# Editing a minibinder against a BadM/Rrf2 family transcriptional regulator

The target was a BadM/Rrf2 family transcriptional regulator from Thermodesulfobacteriales.

Target sequence: MRISRATDYGVRLVVYLAENPKRIIPRTEIAREMDIPGEFLAKIAQNLAKAGIIEIKQGRAGGYLLRRDPSELSLLEVVEALEGEICLNVCVGKPEACHLSKNCKVHLVWEAARDGLRKLLKGIPIANLKFSL

Starting binder: GKTFKVELTAKGFEKMYDKVDDMVDDYDLKDDEEVEEIYDEAEDALEEFKEAAKRNDPSAPVKGAVVILFFKLLLTLLTGEDVEFVIVIRA

Modelled complex:
């Protein structure tokens, strides 16, 4: 299982906004300060906005603004806004594609691990994260 | 059930990896194909976590959670019991 580069960049974006919660931050500042390639940033922001995590402000003084309280926004919400629902392996999503699915005990272990991962991320508010390059 | 506490640092996760590794060795399961595959995934995840933690990337807790998932898989397969991990983030 691997977390995408887009998710890494999205977490950076949200943490930077959380450290400046009242300021509309220009896209160019975020790309520079958080070392996010420009080709990823627009798509990441669109996904976060669709999830209600950030607001995209248009125009000359535009940029990104955090819409959520960092103490109430969990790391899980950010990750799932960018990855979709966390899926640990192909057997959970498509049991016919994996002969491990014939063993119900192994399938249950993977489902429990997925639930544990989600619970662990849900327990981490964005406010607890710091970014210092 | 047992609860393991892991500090969100490269050193903390390395110490936990070593502890899990010792437990796996005690059960003589390293020759099992499924255990070996999970082990390879855990090592890859640990390296990604260490890289993110060393550069203070805020994604490090996400990568740490993936490492813990594989520790949990290994220990659950060995003991048949669910174990709990807690990531400790220092202020």
């Amino acid at each position: 299982m691997r977390i995408s580069r887009a998710t890494d960049y999205g977490v950076r974006l949200v943490v930077y906004l959380a450290e400046n919660p009242k300021r509309i931050i220009p896209r160019t500042e975020i790309a520079r300060e958080m070392d996010i390639p420009g080709e990823f940033l627009a798509k990441i922001a669109q996904n976060l906005a669709k999830a209600g995590i950030i607001e995209i402000k248009q125009g000359r003084a535009g940029g990104y603004l955090l819409r959520r309280d960092p103490s109430e926004l969990s790391l899980l919400e950010v990750v799932e806004a960018l990855e979709g629902e966390i899926c640990l392996n192909v057997c959970v999503g498509k049991p016919e594609a994996c002969h491990l699915s014939k063993n119900c005990k192994v399938h249950l272990v993977w489902e429990a691990a997925r639930d544990g991962l989600r619970k662990l991320l849900k327990g981490i508010p964005i406010a607890n994260l710091k970014f210092s390059l | 059930g047992k609860t393991f506490k892991v500090e969100l640092t490269a050193k903390g996760f390395e110490k936990m990896y070593d502890k899990v590794d010792d437990m796996v060795d005690d059960y003589d399961l390293k020759d099992d194909e499924e255990v070996e595959e999970i082990y390879d995934e855990a090592e890859d995840a640990l390296e990604e976590f260490k890289e993110a933690a060393k550069r203070n990337d805020p994604s490090a807790p996400v990568k740490g959670a993936v490492v813990i998932l594989f520790f949990k898989l290994l220990l659950t397969l060995l003991t048949g019991e669910d174990v709990e991990f807690v990531i400790v983030i220092r202020a």

All structures and effects on binding were computed predictions, not measurements.

## E48K/L69Y/I89Y

In the binder, Glu48 on helix 2 formed a salt bridge with target Arg2, Leu69 on helix 3 lay against target Leu88, Ala113 and Leu117, and loop residue Ile89 was peripheral. The candidate was predicted to be neutral, so the parent stayed. Lys48 lost the bridge, Tyr69 traded target Leu88 for Met1, and Tyr89 remained marginal. Gains and losses may have cancelled.

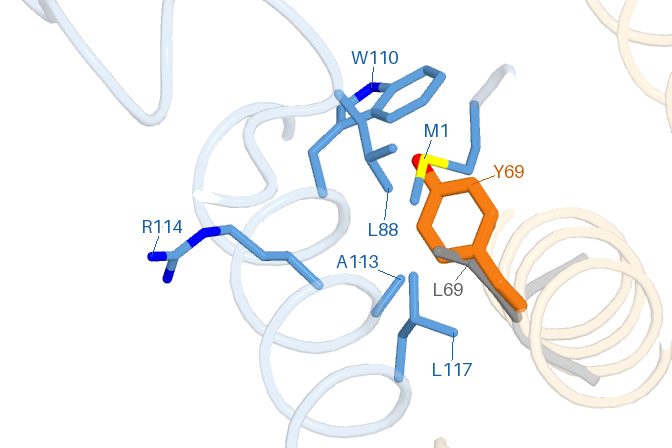
L69Y near target Met1, Leu88, Ala113 and Leu117, with the old side chain gray, the new one orange and target residues blue. Each close-up shows one of several predicted models, with close polar atoms joined by dashes; the text goes by what most predictions agree on, which may be fewer bonds.

## L69Q/K72P/L73E

These edits all fell on helix 3, where Lys72 grazed target Ala112 and Leu73, a turn beyond Leu69, covered target Val109, Trp110 and Ala113. Predicted binding was far weaker, and no reliable complex emerged. Polar groups probably suited this hydrophobic surface poorly, and proline could have disrupted the helix.

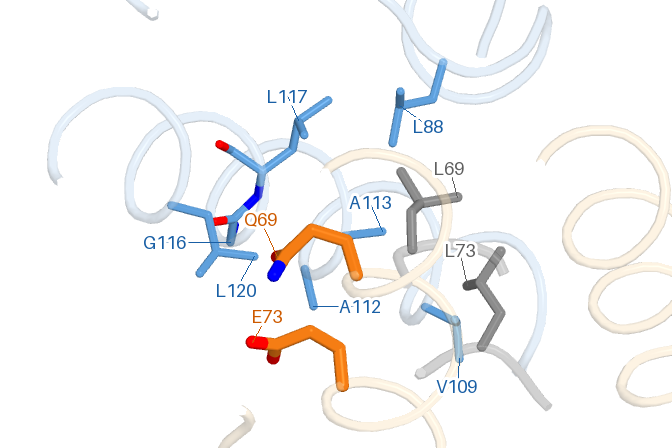
L69Q and L73E near target Leu88, Val109, Ala113 and Leu117.

## F70Y/K72H/L73A

Alongside binder Lys72 and Leu73, this candidate changed Phe70, which only brushed target Met1 and Trp110. The modelled interaction got much stronger, and the candidate became the parent. Tyr70 hydrogen-bonded to the backbone of target Met1 and leaned on Trp110, His72 met target Ala113, and Ala73 retained target Trp110. Binder Ile38 now reached that tryptophan too. The added hydroxyl and smaller residue 73 plausibly improved the fit, though no edit was isolated.

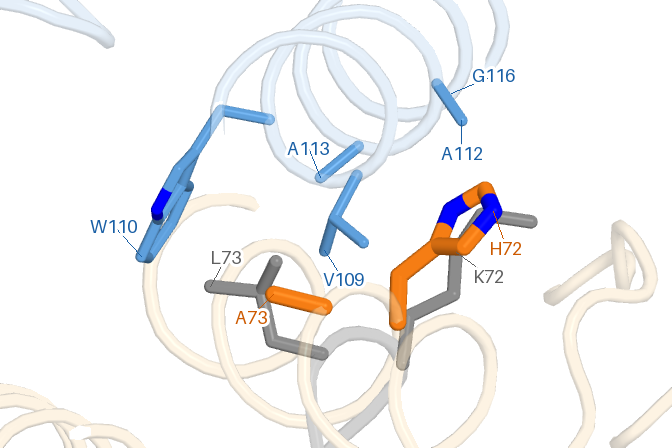
L73A and K72H near target Val109, Trp110, Ala112 and Ala113.

## A45R/P58A/A65L/L69A

Binder Ala45 on helix 2 had no steady partner, while loop residue Pro58 touched target Arg12, Val15 and Phe131. On helix 3, Ala65 met target Leu121, and Leu69 now contacted target Met1, Trp110, Ala113, Arg114 and Leu117. This candidate was expected to be a stronger binder and was carried forward.

Arg45 lay against target Arg2 despite their like charges. Ala58 added target Val11, Leu65 added target Leu120, and Ala69 settled against target Leu88 and Leu117. Moving bulk one turn along the helix, from 69 to 65, may have matched the hydrophobic surface better.

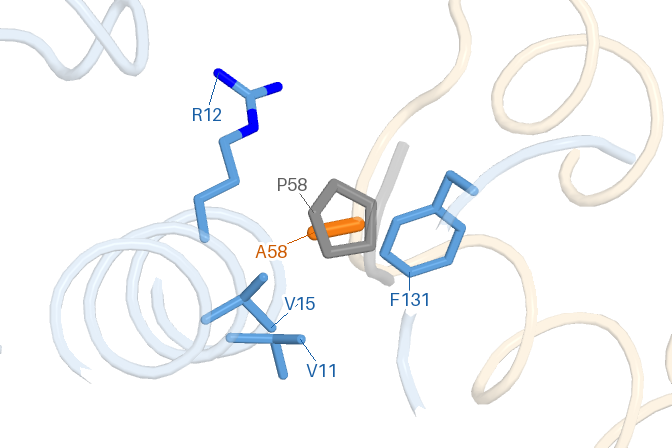
P58A near target Val11, Arg12, Val15 and Phe131.

## L8F/I38Y/R45W/N56L

On helix 2, Ile38 touched target Trp110 and Arg45 touched target Arg2. In the binder's loops, Leu8 had no steady partner and Asn56 skimmed the target's C-terminus. The edits were predicted to be strongly deleterious. The binder docked differently, with Phe8 on target Ile3, Trp45 on target Leu88, Leu56 just reaching target Arg2, and Tyr38 disengaged. The added aromatic bulk may not have fitted the parent's arrangement.

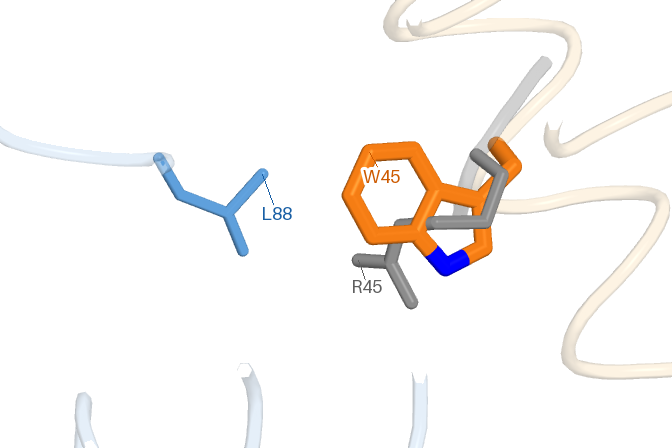
R45W near target Leu88, with the old binder laid onto the new pose.

## I38F/N56W/I87V

Binder Ile38 and Asn56 changed again, together with Ile87, a strand residue resting on target Leu120. Predicted binding fell steeply. Phe38 kept target Trp110 and added Val106, Trp56 grazed target Phe131, and Val87 switched to target Ile124. These contacts did not explain so large a loss.

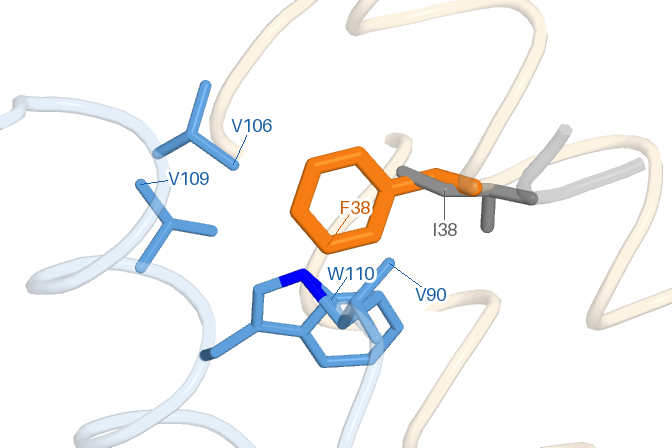
I38F near target Val106 and Trp110.

## E34D/A53G/E84P

Glu34 and Ala53, on helix 2, touched target Val106 and brushed target Leu133, respectively, while strand residue Glu84 paired with target Lys119. The candidate was expected to be a much weaker binder. Asp34 kept its partner, but Gly53 and Pro84 had none, and binder Ala58 lost target Val11. Besides the missing salt bridge, glycine in a helix and proline in a strand may have unsettled the fold.

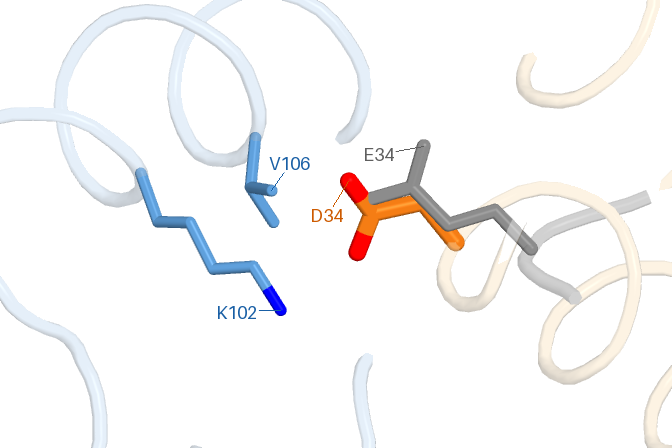
E34D near target Lys102 and Val106.

## N56H/P61L/A69I/A91M

On helix 3, Pro61 lay against target Leu129 and Phe131, and Ala69 against target Leu88 and Leu117. Binder Asn56 was peripheral, and terminal Ala91 made no steady contact. The modelled interaction got far weaker, leaving no trustworthy pose. Size alone at 69 seemed an unlikely cause, since leucine and tyrosine had fitted earlier designs; isoleucine's branching or the loss of Pro61 may have mattered.

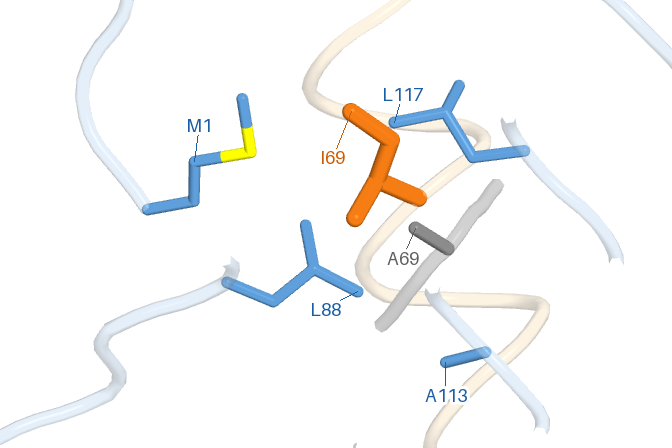
A69I near target Met1, Leu88, Ala113 and Leu117.

## E41H/V62Q/Y70K/L77V

Binder Glu41 and Tyr70 both hydrogen-bonded to the backbone of target Met1, and Tyr70 also touched target Leu88 and Trp110. Elsewhere on helix 3, Val62 nestled among target Ile3, Leu75 and Val79, and Leu77 met target Val109. Predicted binding was much weaker, and the binder could not be placed with confidence. Putting an amide and a charge against hydrophobic side chains was a likely cost.

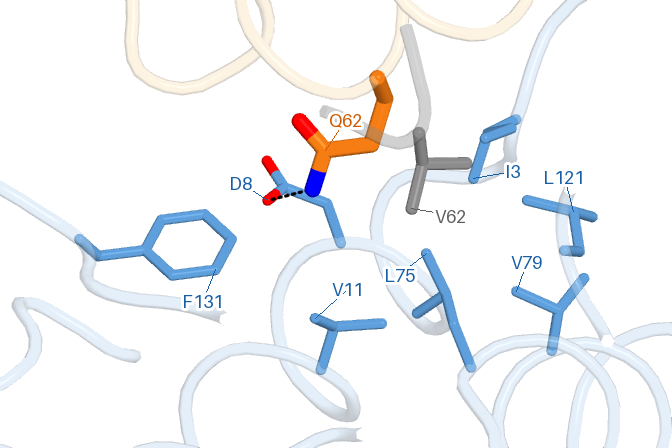
V62Q near target Ile3, Leu75, Val79 and Leu121.

## E41Y/A58R/A60V/Y70L

Besides the binder's two links to target Met1, this candidate altered Ala58, which sat against target Val11, Arg12, Val15 and Phe131, and Ala60, which grazed target Phe131. The set was predicted to be highly deleterious, and the pose shifted. Tyr41 kept its hydrogen bond and added target Trp110, whereas Leu70 held only that tryptophan and Val60 touched nothing steadily. Arg58 gave up both target valines and reached Met34, perhaps being too long and too positive for a site beside target Arg12.

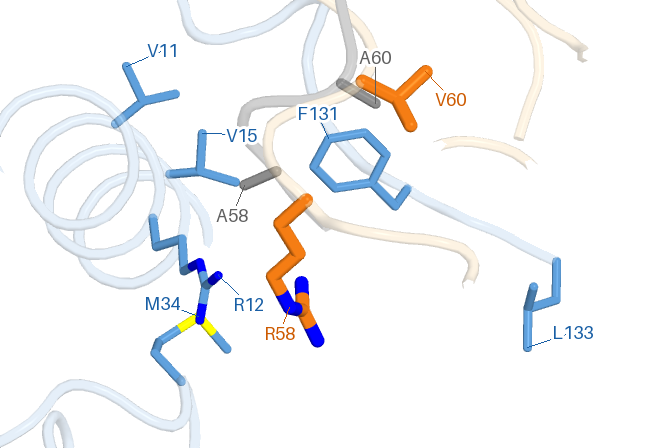
A58R and A60V near target Val11, Arg12, Val15, Met34 and Phe131.

## S59V/K63L/A69G

Early in helix 3, Ser59 hydrogen-bonded to target Asp8, while Lys63 formed a salt bridge with it and touched target Ile3. Binder Ala69 faced target Leu88 and Leu117. The modelled interaction weakened greatly. Val59 and Leu63 stayed in contact but offered the carboxylate no polar partner, and Gly69 hardly reached the target. Glycine could also have loosened the helix.

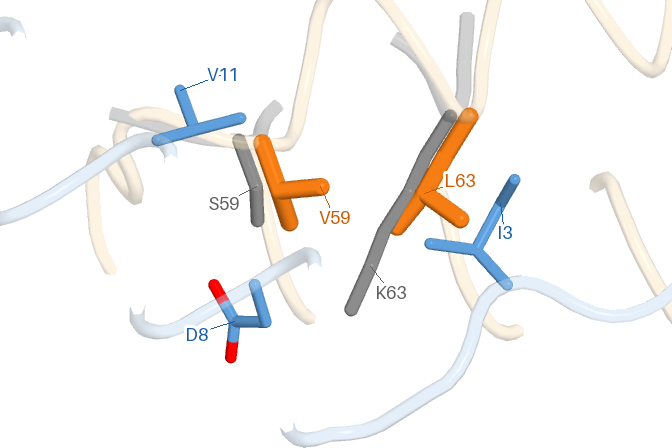
S59V and K63L near target Ile3, Asp8 and Val11.

## A58K/L65I/T76S

Binder Ala58 adjoined target Arg12, Leu65 covered target Leu120 and Leu121, and Thr76, late in helix 3, touched target Val109. This candidate was expected to be a far weaker binder and gave no dependable complex. Lysine may have been crowded and repelled beside the target arginine, although the subtler edits could also have contributed.

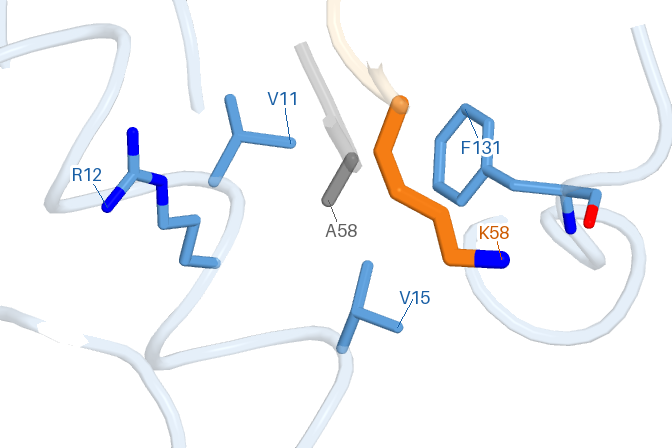
A58K near target Val11, Arg12, Val15 and Phe131, with the variant laid onto the parent's pose.

## F49M/A58K/Y70R

Here A58K accompanied edits to binder Phe49, which had no steady target contact, and Tyr70, which linked target Met1, Leu88 and Trp110. Predicted binding was again far weaker. In a shifted pose, Met49 remained uninvolved, Lys58 kept only target Phe131, and Arg70 only target Trp110. Binder Val62 also lost target Ile3. Long cations seemed poorly suited to both interface sites.

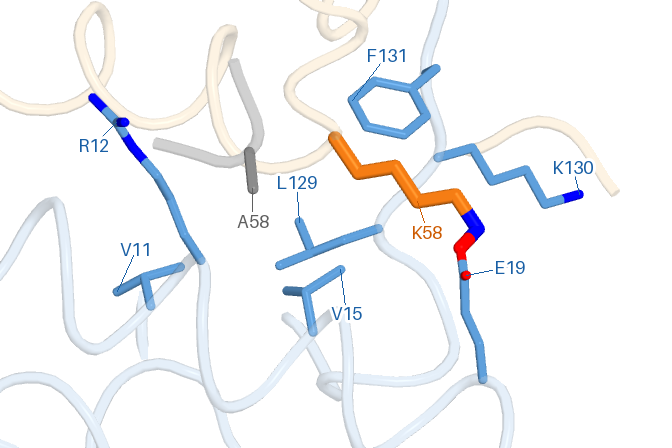
A58K near target Val11, Arg12, Val15 and Phe131.

## A53K/D57V/Y70G/A73D

Binder Ala53 skimmed target Leu133, loop residue Asp57 formed a salt bridge with target Arg12, and Tyr70 and Ala73 both touched target Trp110. The combination was predicted to be severely deleterious, with no credible pose. Removing the aromatic ring and placing a carboxylate nearby probably spoiled the packing around that tryptophan.

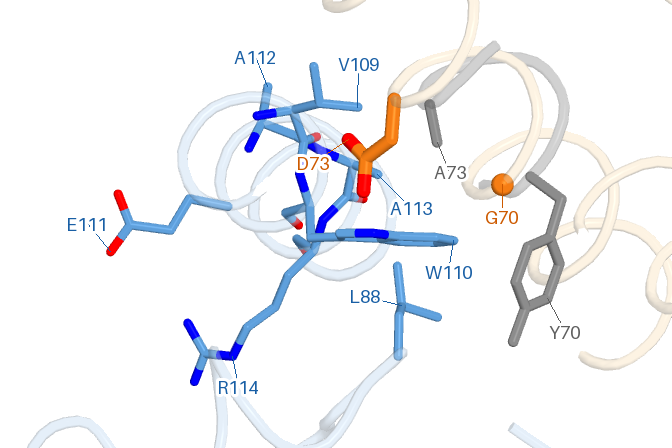
Y70G and A73D near target Leu88, Val109, Trp110 and Ala113, with the variant laid onto the parent's pose.

## T9N/V24I/D57E

Binder Thr9, in a loop, and Val24, on helix 1, had no steady target contacts; Asp57 paired with target Arg12. The modelled interaction got stronger, and this candidate became the parent.

Asn9 and Ile24 stayed off the interface, while Glu57 left the salt bridge to lie against target Asp8, a like charge. The pose shifted: binder Asn56 hydrogen-bonded to the backbone of target Ser132, and the Ala58 backbone to target Asp8. Meanwhile, binder Ser59 and Lys63 lost their polar bonds to that aspartate. The reseated loop may explain the gain, which could not be assigned to one edit.

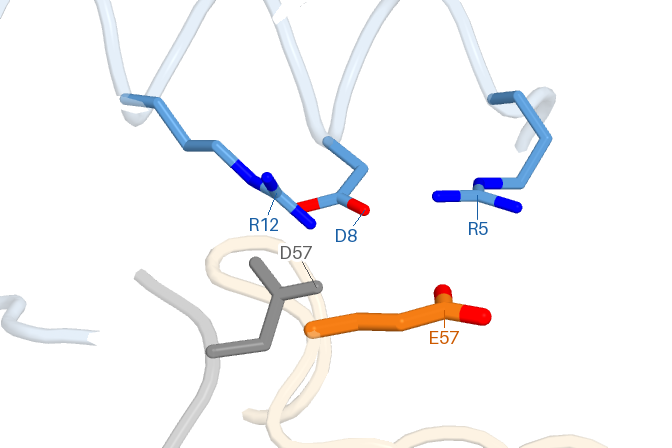
D57E near target Arg5, Asp8 and Arg12.

## R45N/K63E/Y70S

Binder Arg45 rested on target Arg2, and Lys63 on target Ile3. Tyr70 now hydrogen-bonded to the backbones of target Met1 and Leu88 while touching Leu88 and Trp110. Predicted binding was weaker, so the parent stayed. Asn45 bonded to the backbone of target Met1 and Glu63 kept target Ile3, but Ser70 scarcely reached target Trp110. Binder Glu41 gained contacts with both target Met1 and Trp110, perhaps partly compensating for the tyrosine.

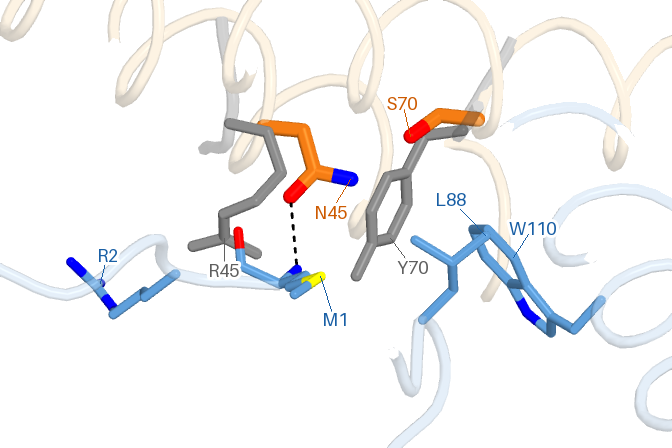
Y70S and R45N near target Met1, Arg2, Leu88 and Trp110.

## E57Y/S59R/V66T

Binder Glu57 and Ser59 both lay against target Asp8, Ser59 also touched target Thr7, and Val66 on helix 3 met target Ile3. The candidate was expected to be a much weaker binder, and its placement was unreliable. Bulky residues may have crowded the loop, while threonine brought a hydroxyl into a hydrophobic contact.

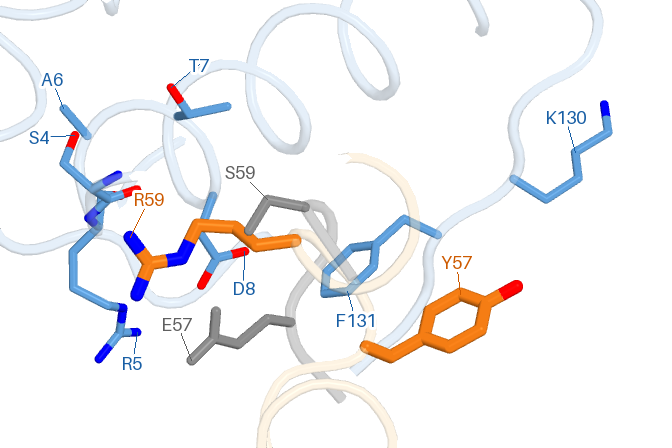
S59R and E57Y near target Arg5, Thr7 and Asp8, with the variant laid onto the parent's pose.

## The final design and what the target favors

The best design combined F70Y/K72H/L73A, A45R/P58A/A65L/L69A and T9N/V24I/D57E. It had a confidently modelled interface and was expected to be a far stronger binder than the start.

Final binder: GKTFKVELNAKGFEKMYDKVDDMIDDYDLKDDEEVEEIYDEAEDRLEEFKEAAKRNEASAPVKGLVVIAYFHALLTLLTGEDVEFVIVIRA

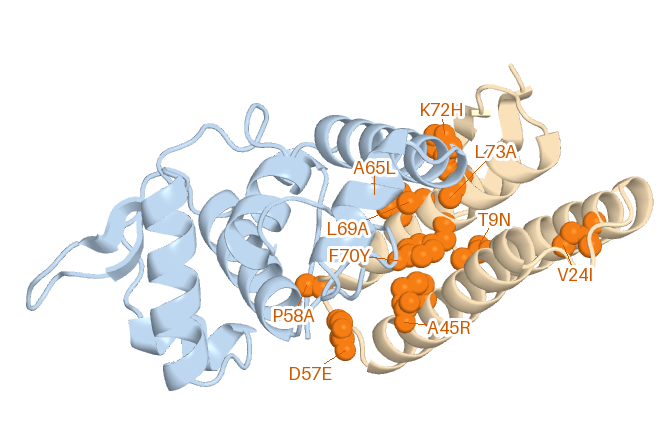
The final complex, with the target pale blue, the binder pale orange and side chains that differ from the start as orange spheres.

Because edits came in groups, preferences at single positions remained inferences. The predictions favored a largely hydrophobic face on binder helix 3: Val62 and Val66 against target Ile3, Leu65 against target Leu120 and Leu121, and alanines at 69 and 73 against target Leu117 and Trp110. Binder Tyr70 combined aromatic packing with hydrogen bonds to the target backbone, and every candidate replacing it had weaker predicted binding.

Around that core, the predictions favored binder Ile38 beside target Trp110, His72 against target Ala113, and small Ala58 and Ser59 near target Asp8 and Arg12. Salt bridges appeared negotiable, since Glu48 was lost in a neutral candidate and Asp57 in an improved one. The changes to avoid, by these predictions, were long cations at binder position 58, acids at 73, polar residues at 62, 66 or 69, aromatics at 38, and new glycines or prolines within helices and strands.